# Antibody Fv design against a J domain-containing protein from Emiliania huxleyi

Target: MSDHYDTLGVPRGATTSEIKRAYRALALRWHPDKNPGDREAAEAKFVAISAAAEVLCDDQKRAAYDRGGS

Starting Fv, numbered sequentially along each chain: VH: EVQLQQSGTVLARPGTSVKMSCKASGYTFTYYSVHWVKQRPGQGLEWIGSIKLSEGRINYKQKFKGKAKLTAVTSASTAYMEVNSLTNEDSAVYYCTRGYHWGYFDYWGQGTLVTVSA VL: DIQMTQTTSSLSASLGDRVTIGCRASQDGDEDANWYQQKPDGAVRLLIYYDDALHSGVPSRFSGSGSGTHFSLTISNLEQEDIGTYFCHQYDFSRSTFGSGTKLEIK

Predicted starting complex, target first:
Amino acid sequence: MSDHYDTLGVPRGATTSEIKRAYRALALRWHPDKNPGDREAAEAKFVAISAAAEVLCDDQKRAAYDRGGS
Amino acid sequence: EVQLQQSGTVLARPGTSVKMSCKASGYTFTYYSVHWVKQRPGQGLEWIGSIKLSEGRINYKQKFKGKAKLTAVTSASTAYMEVNSLTNEDSAVYYCTRGYHWGYFDYWGQGTLVTVSA
Amino acid sequence: DIQMTQTTSSLSASLGDRVTIGCRASQDGDEDANWYQQKPDGAVRLLIYYDDALHSGVPSRFSGSGSGTHFSLTISNLEQEDIGTYFCHQYDFSRSTFGSGTKLEIK
Repeated sequence: MSDHYDTLGVPRGATTSEIKRAYRALALRWHPDKNPGDREAAEAKFVAISAAAEVLCDDQKRAAYDRGGS
Repeated sequence: EVQLQQSGTVLARPGTSVKMSCKASGYTFTYYSVHWVKQRPGQGLEWIGSIKLSEGRINYKQKFKGKAKLTAVTSASTAYMEVNSLTNEDSAVYYCTRGYHWGYFDYWGQGTLVTVSA
Repeated sequence: DIQMTQTTSSLSASLGDRVTIGCRASQDGDEDANWYQQKPDGAVRLLIYYDDALHSGVPSRFSGSGSGTHFSLTISNLEQEDIGTYFCHQYDFSRSTFGSGTKLEIK
């Protein structure tokens, strides 16, 4: 089962700053305008990384996520 | 081509409500968020809130909680904002803009002018 | 809350000039800045995101930079169409904050 840390390519101990930086790099990489030959796949990847960042960049959501993942 | 088309100018009386629309085209509506921004005459831009179309999650700037109500009809690719209990302080241009949950607003509507006068 | 300050509220420059518009965040949240242009008719568009990334369709004479709490937008070879008001911006999942704006006029 893949998790949000794997989705962003960051370790479980990553700081919020490291998570934000990883998200921005992936968002730039998978932006639909930069992937015209594979727009549908780029948009799907973009949704996935956004969902992961939303959980991991919010302290309460991250804490709850980490508890439920154990 | 990404486009956000907003509803027309509103002249309203104090104490009433206004509901304005933002129709999106040229992209997959549910993959993004819609944000709303207020600009009073001669003033800067002020973020109101957002709606994440994939899950219907809504975030408001604190001062707009209870004042603004964000909704969407995804089958029509249209977001709405209702502003209640209008006062002169609500006279502004209101923009909708496309964003992600985090980062920047890449496409903007043309704005809806709301004028509140007795 | 983070405040975004643009101390220059307006500036006037000549065609062909190089202008730099500054912006400061009140706190270092390790956030990048974005830049928007508002034309005199009210139309708003994204110019620069993540400090220095140029949005699609924006001329390369626009550039951005940022470090810590200090951010800037540079317009080289100023053209008539560049008249308008420029806003810096930071956004995270919970809050979005714009600078007060810098109005650019061409003499």

All structures and binding effects described here came from computational prediction, not laboratory measurement.

## Light-chain E31D and D32P

Light-chain E31D and D32P in CDR-L1 increased predicted affinity, and this mutant became the current lead. The starting design had no reliable placement on the target. Now D31 formed a salt bridge with target K20 and P32 rested against target R24. An acid suited this basic helix, and proline may have stiffened the loop.

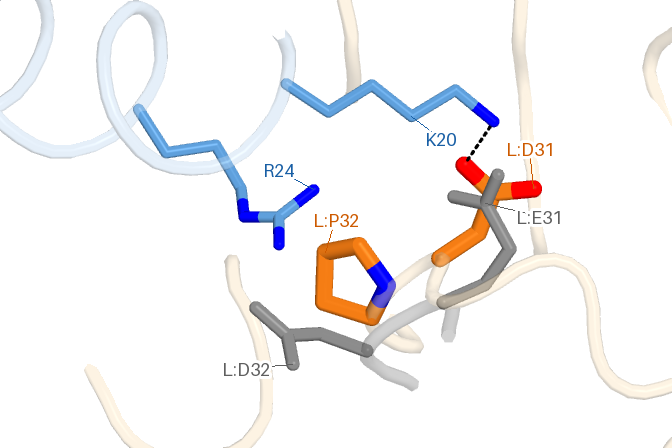
Light-chain E31D and D32P beside target K20 and R24, with old side chains gray, new ones orange and target residues blue. Dashes in these pictures mark polar contacts in a single prediction; a bond that most other predictions lack is treated as absent in the text.

## Heavy-chain R57Y and Y100R

Heavy-chain R57Y and Y100R were predicted to be harmless but no help, so the lead stayed. In CDR-H2, tyrosine gave up R57's salt bridge to target E54 but also removed a positive charge near target K61. In CDR-H3, R100 kept the tyrosine's contact with target F46 and reached target P32.

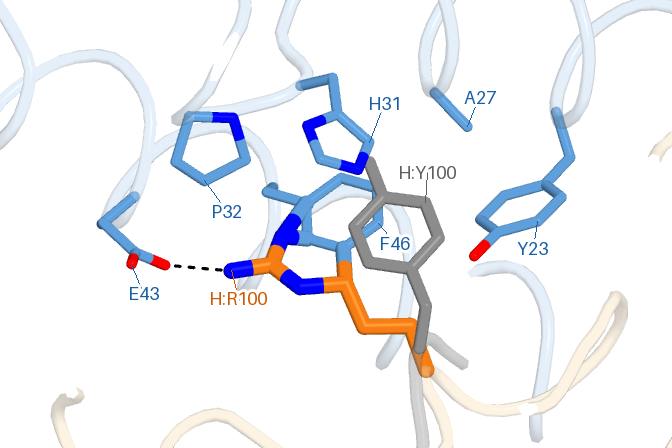
Heavy-chain Y100R with target H31, P32, E43 and F46.

## Heavy-chain R57T and light-chain Y49T

Heavy-chain R57T with light-chain Y49T left predicted affinity unchanged and was not kept. T57 no longer reached target E54, and framework T49 only grazed target L28, where tyrosine had packed. Neither original contact appeared essential.

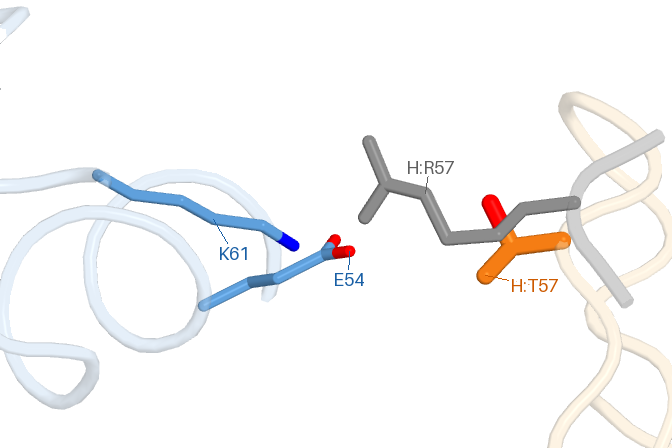
Heavy-chain R57T with target E54 and K61.

## Heavy-chain R57L and Y104W, light-chain Y49F

The mutant combining heavy-chain R57L and Y104W with light-chain Y49F matched the current lead in silico without replacing it. L57 lost the salt bridge to target E54, while F49 preserved packing against target L28. W104 exchanged a hydrogen bond to target H31 for packing against target H31 and F46, possibly an even trade.

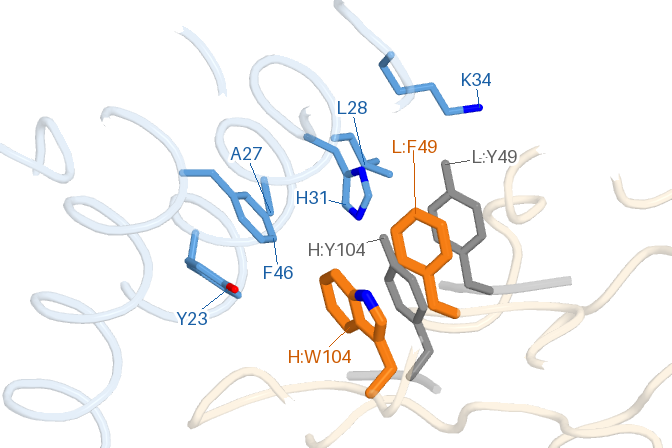
Heavy-chain Y104W and light-chain Y49F with target L28, H31 and F46.

## Heavy-chain Y100R and H101G

Heavy-chain Y100R and H101G were computed to be favorable and were carried forward. R100 still lay against target F46 and now formed a salt bridge with target E43. Glycine surrendered histidine's contacts with target S50 and E54 and its backbone hydrogen bond to target Y23. Y100R had brought no gain alongside R57Y, so glycine may have let the loop position the arginine better.

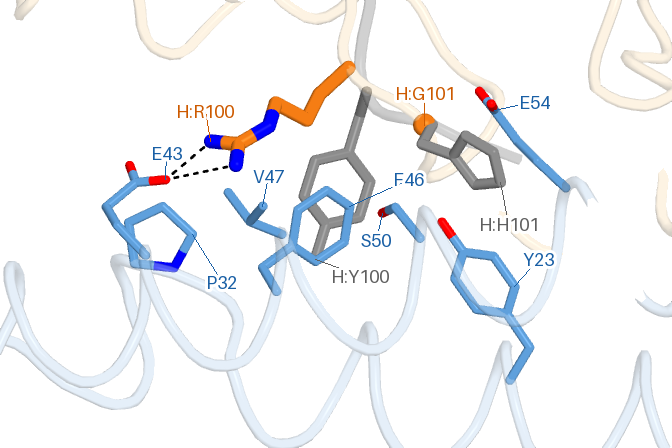
Heavy-chain Y100R and H101G with target Y23, E43, F46, S50 and E54.

## Heavy-chain G101M and light-chain F93L

With heavy-chain G101M and light-chain F93L, the Fv was predicted to bind more weakly, and both were dropped. Methionine added packing against target S50, A53 and E54, but leucine in CDR-L3 lost phenylalanine's contacts with target A53 and C57. Either the missing ring or the added bulk could have been responsible.

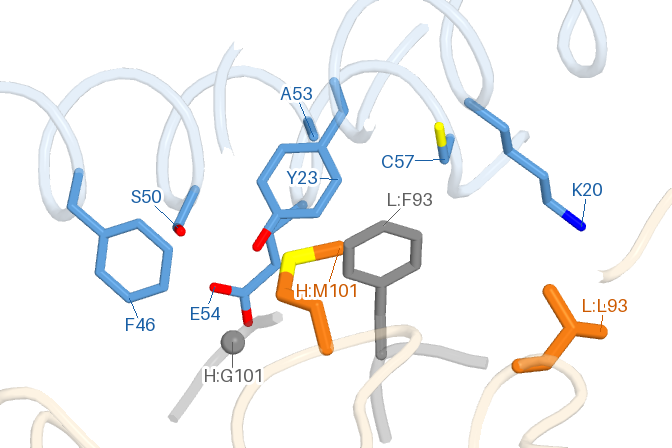
Heavy-chain G101M and light-chain F93L with target S50, A53, E54 and C57.

## Heavy-chain G101D and light-chain Y49I

Heavy-chain G101D and light-chain Y49I were computed to be neutral, leaving the lead in place. D101 gained a backbone hydrogen bond to target Y23 and contact with target S50, perhaps offset by its charge near target E54. I49 only brushed target L28.

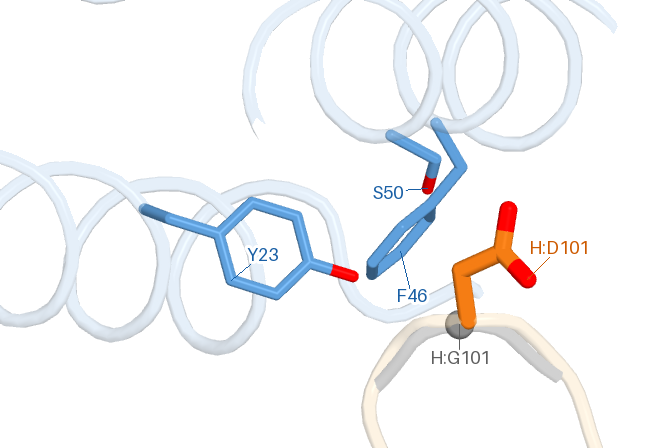
Heavy-chain G101D with target Y23, F46 and S50.

## Light-chain G29N

Light-chain G29N was predicted to be helpful and joined the lead. Both residues made the same backbone hydrogen bond to target K20, so local contacts did not explain the gain. Heavy-chain W102 newly touched target C57, suggesting a small shift in the fit.

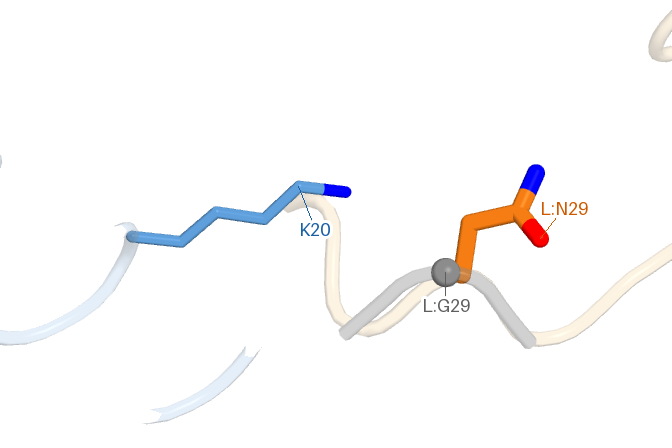
Light-chain G29N beside target K20.

## Heavy-chain W102G and G103L

The heavy-chain W102G and G103L mutant outperformed the current lead in silico and replaced it. Tryptophan's contacts with target K20, Y23 and C57 disappeared, while leucine packed against target Y23, where glycine had made no lasting contact. In CDR-H1, heavy-chain T28 and Y31 gained contacts with target E40. Removing the large ring may have let the Fv settle differently.

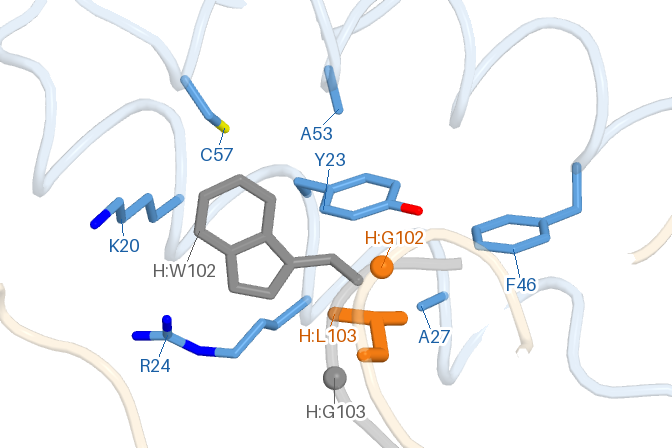
Heavy-chain W102G and G103L with target K20, Y23 and C57.

## Heavy-chain R57K and G99L

Predicted affinity decreased sharply with heavy-chain R57K and G99L, and neither was kept. K57 lost the salt bridge to target E54 while remaining near target K61. Position 99 made no consistent target contact before or after, yet the CDR-H1 contacts with target E40 vanished.

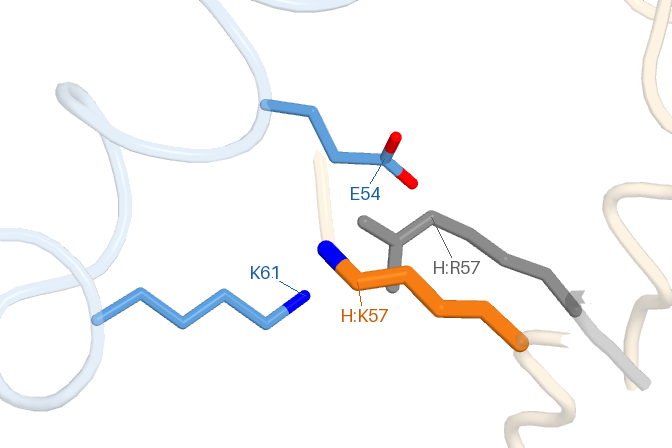
Heavy-chain R57K with target E54 and K61.

## Heavy-chain R57K

Alone, heavy-chain R57K was predicted to be harmless, and the lead kept arginine. Lysine preserved both the packing and the salt bridge with target E54. This implicated G99L in the previous loss, perhaps because leucine distorted the base of CDR-H3.

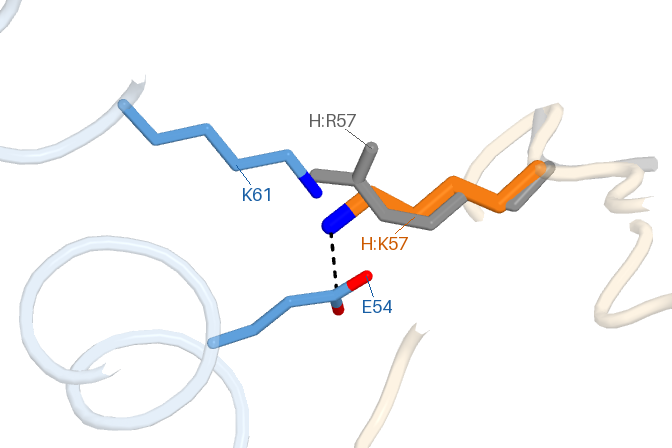
Heavy-chain R57K beside target E54 and K61.

## Heavy-chain R57Y and light-chain F93Y

Heavy-chain R57Y with light-chain F93Y underperformed in silico and was set aside. Y57 traded the salt bridge to target E54 for a hydrogen bond to target K61. Y93 kept most of phenylalanine's packing and hydrogen-bonded to target Y23, but CDR-H1 again lost target E40. Since R57Y had been tolerated in an earlier pairing, the hydroxyl at 93 was the likelier cause.

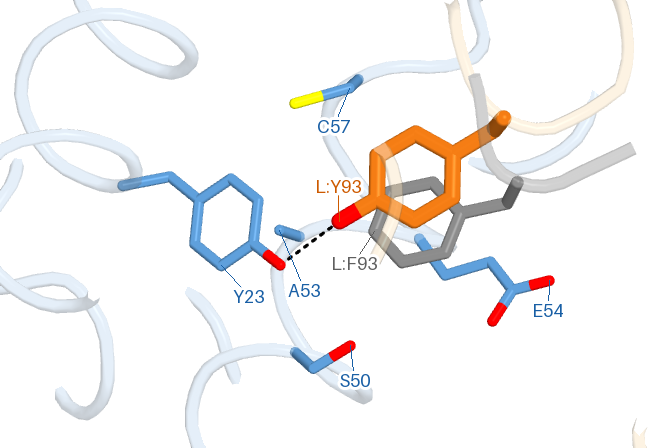
Light-chain F93Y with target Y23, S50, A53, E54 and C57.

## Heavy-chain T28S, Y31R and L103R

Heavy-chain T28S, Y31R and L103R together were predicted to bind more tightly and formed the new lead. S28 lost threonine's hydrogen bond to target E40, but R31 replaced tyrosine's hydrogen bond to that acid with a salt bridge and still touched target V47. R103 gave up packing against target Y23 and sat near the like-charged target K20. Meanwhile, light-chain Y49 gained packing against target H31, and light-chain Y50 engaged target R24 and A27. No substitution could be credited individually.

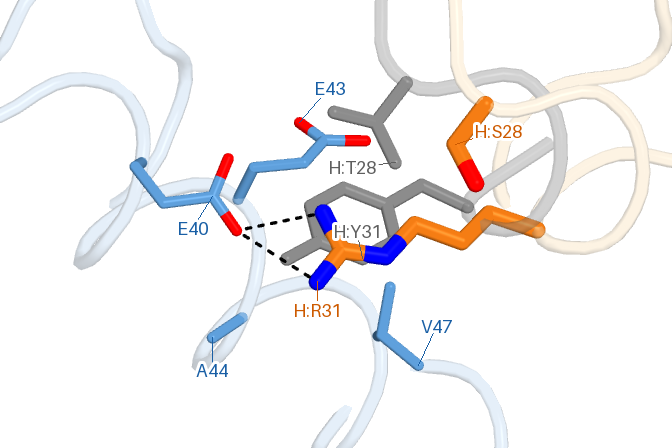
Heavy-chain Y31R and T28S with target E40, E43, A44 and V47.

## Heavy-chain E55N and R103L

Heavy-chain E55N and R103L were computed to be strongly unfavorable and were discarded. Neither residue at 55 held a target contact. Leucine packed against target Y23 and F46, but the light chain lost hydrogen bonds to target S17 and R24 and packing against target H31.

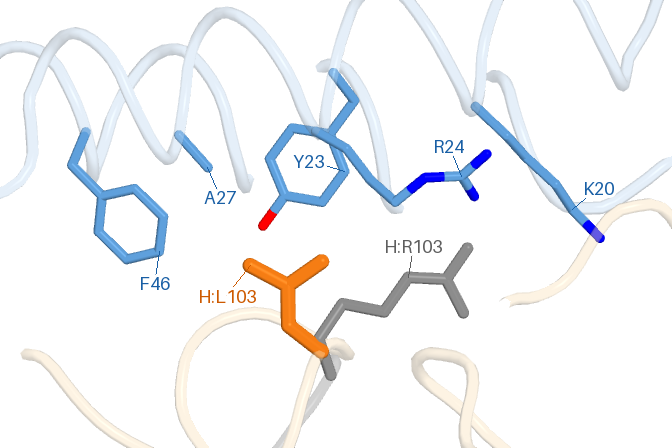
Heavy-chain R103L with target K20, Y23, R24 and F46.

## Heavy-chain R57K and R103L

Pairing heavy-chain R57K with R103L greatly decreased predicted affinity, so the lead stood. K57 kept the salt bridge to target E54, and L103 again packed against target Y23 and F46. However, light-chain Y50 lost its hydrogen bond to target R24 and contact with target A27, and light-chain D51 lost its salt bridge to target R24. R103L was common to both large losses and was their probable cause. Although leucine had served in an earlier lead, arginine here seemed to support the light chain's placement indirectly.

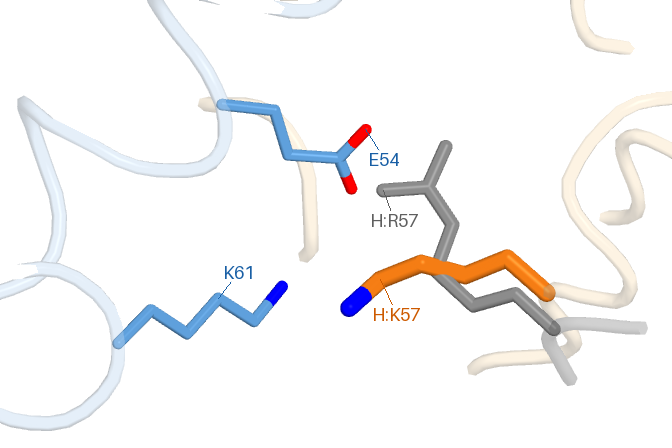
Heavy-chain R57K near target E54 and K61.

## What the predictions favored

The best design carried heavy-chain T28S, Y31R, Y100R, H101G, W102G and G103R with light-chain G29N, E31D and D32P. It far outperformed the start in silico, with a confidently modelled interface.

Its sequence: VH: EVQLQQSGTVLARPGTSVKMSCKASGYSFTRYSVHWVKQRPGQGLEWIGSIKLSEGRINYKQKFKGKAKLTAVTSASTAYMEVNSLTNEDSAVYYCTRGRGGRYFDYWGQGTLVTVSA VL: DIQMTQTTSSLSASLGDRVTIGCRASQDNDDPANWYQQKPDGAVRLLIYYDDALHSGVPSRFSGSGSGTHFSLTISNLEQEDIGTYFCHQYDFSRSTFGSGTKLEIK

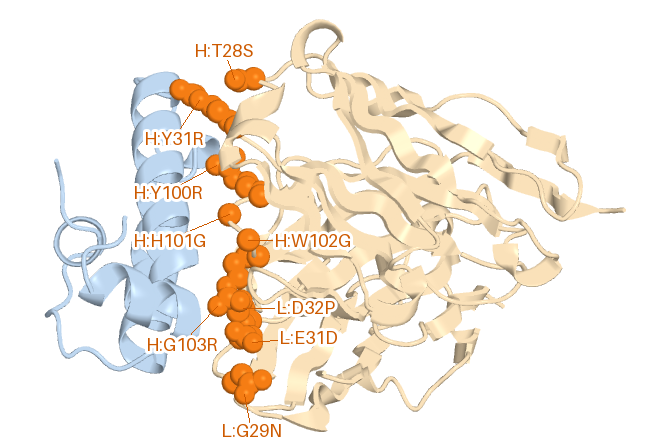
The final complex, with the target pale blue, the binder pale orange and side chains that differ from the start as orange spheres.

The predictions favored matching charges on two sides of the site. Acidic light-chain D30, D31, D51 and D52 met target K20, R21 and R24, while heavy-chain R31 and R100 met target E40 and E43, with R100 also covering target P32 and F46. Aromatic rings filled the space between: light-chain Y50 against target R24, A27 and L28, and light-chain F93 against target Y23, A53, E54 and C57.

In heavy-chain CDR-H3, the predictions favored glycine at 99, 101 and 102, though 101 also tolerated aspartate, and arginine at 103 despite nearby target K20. Heavy-chain 57 and light-chain 49 accepted varied side chains. The substitutions to avoid, all inferred from combined mutants, were leucine at heavy-chain 99, a return to leucine at heavy-chain 103, and possibly methionine at heavy-chain 101 or replacement of light-chain F93. Added local packing did not raise predicted affinity when contacts elsewhere were lost in those mutants.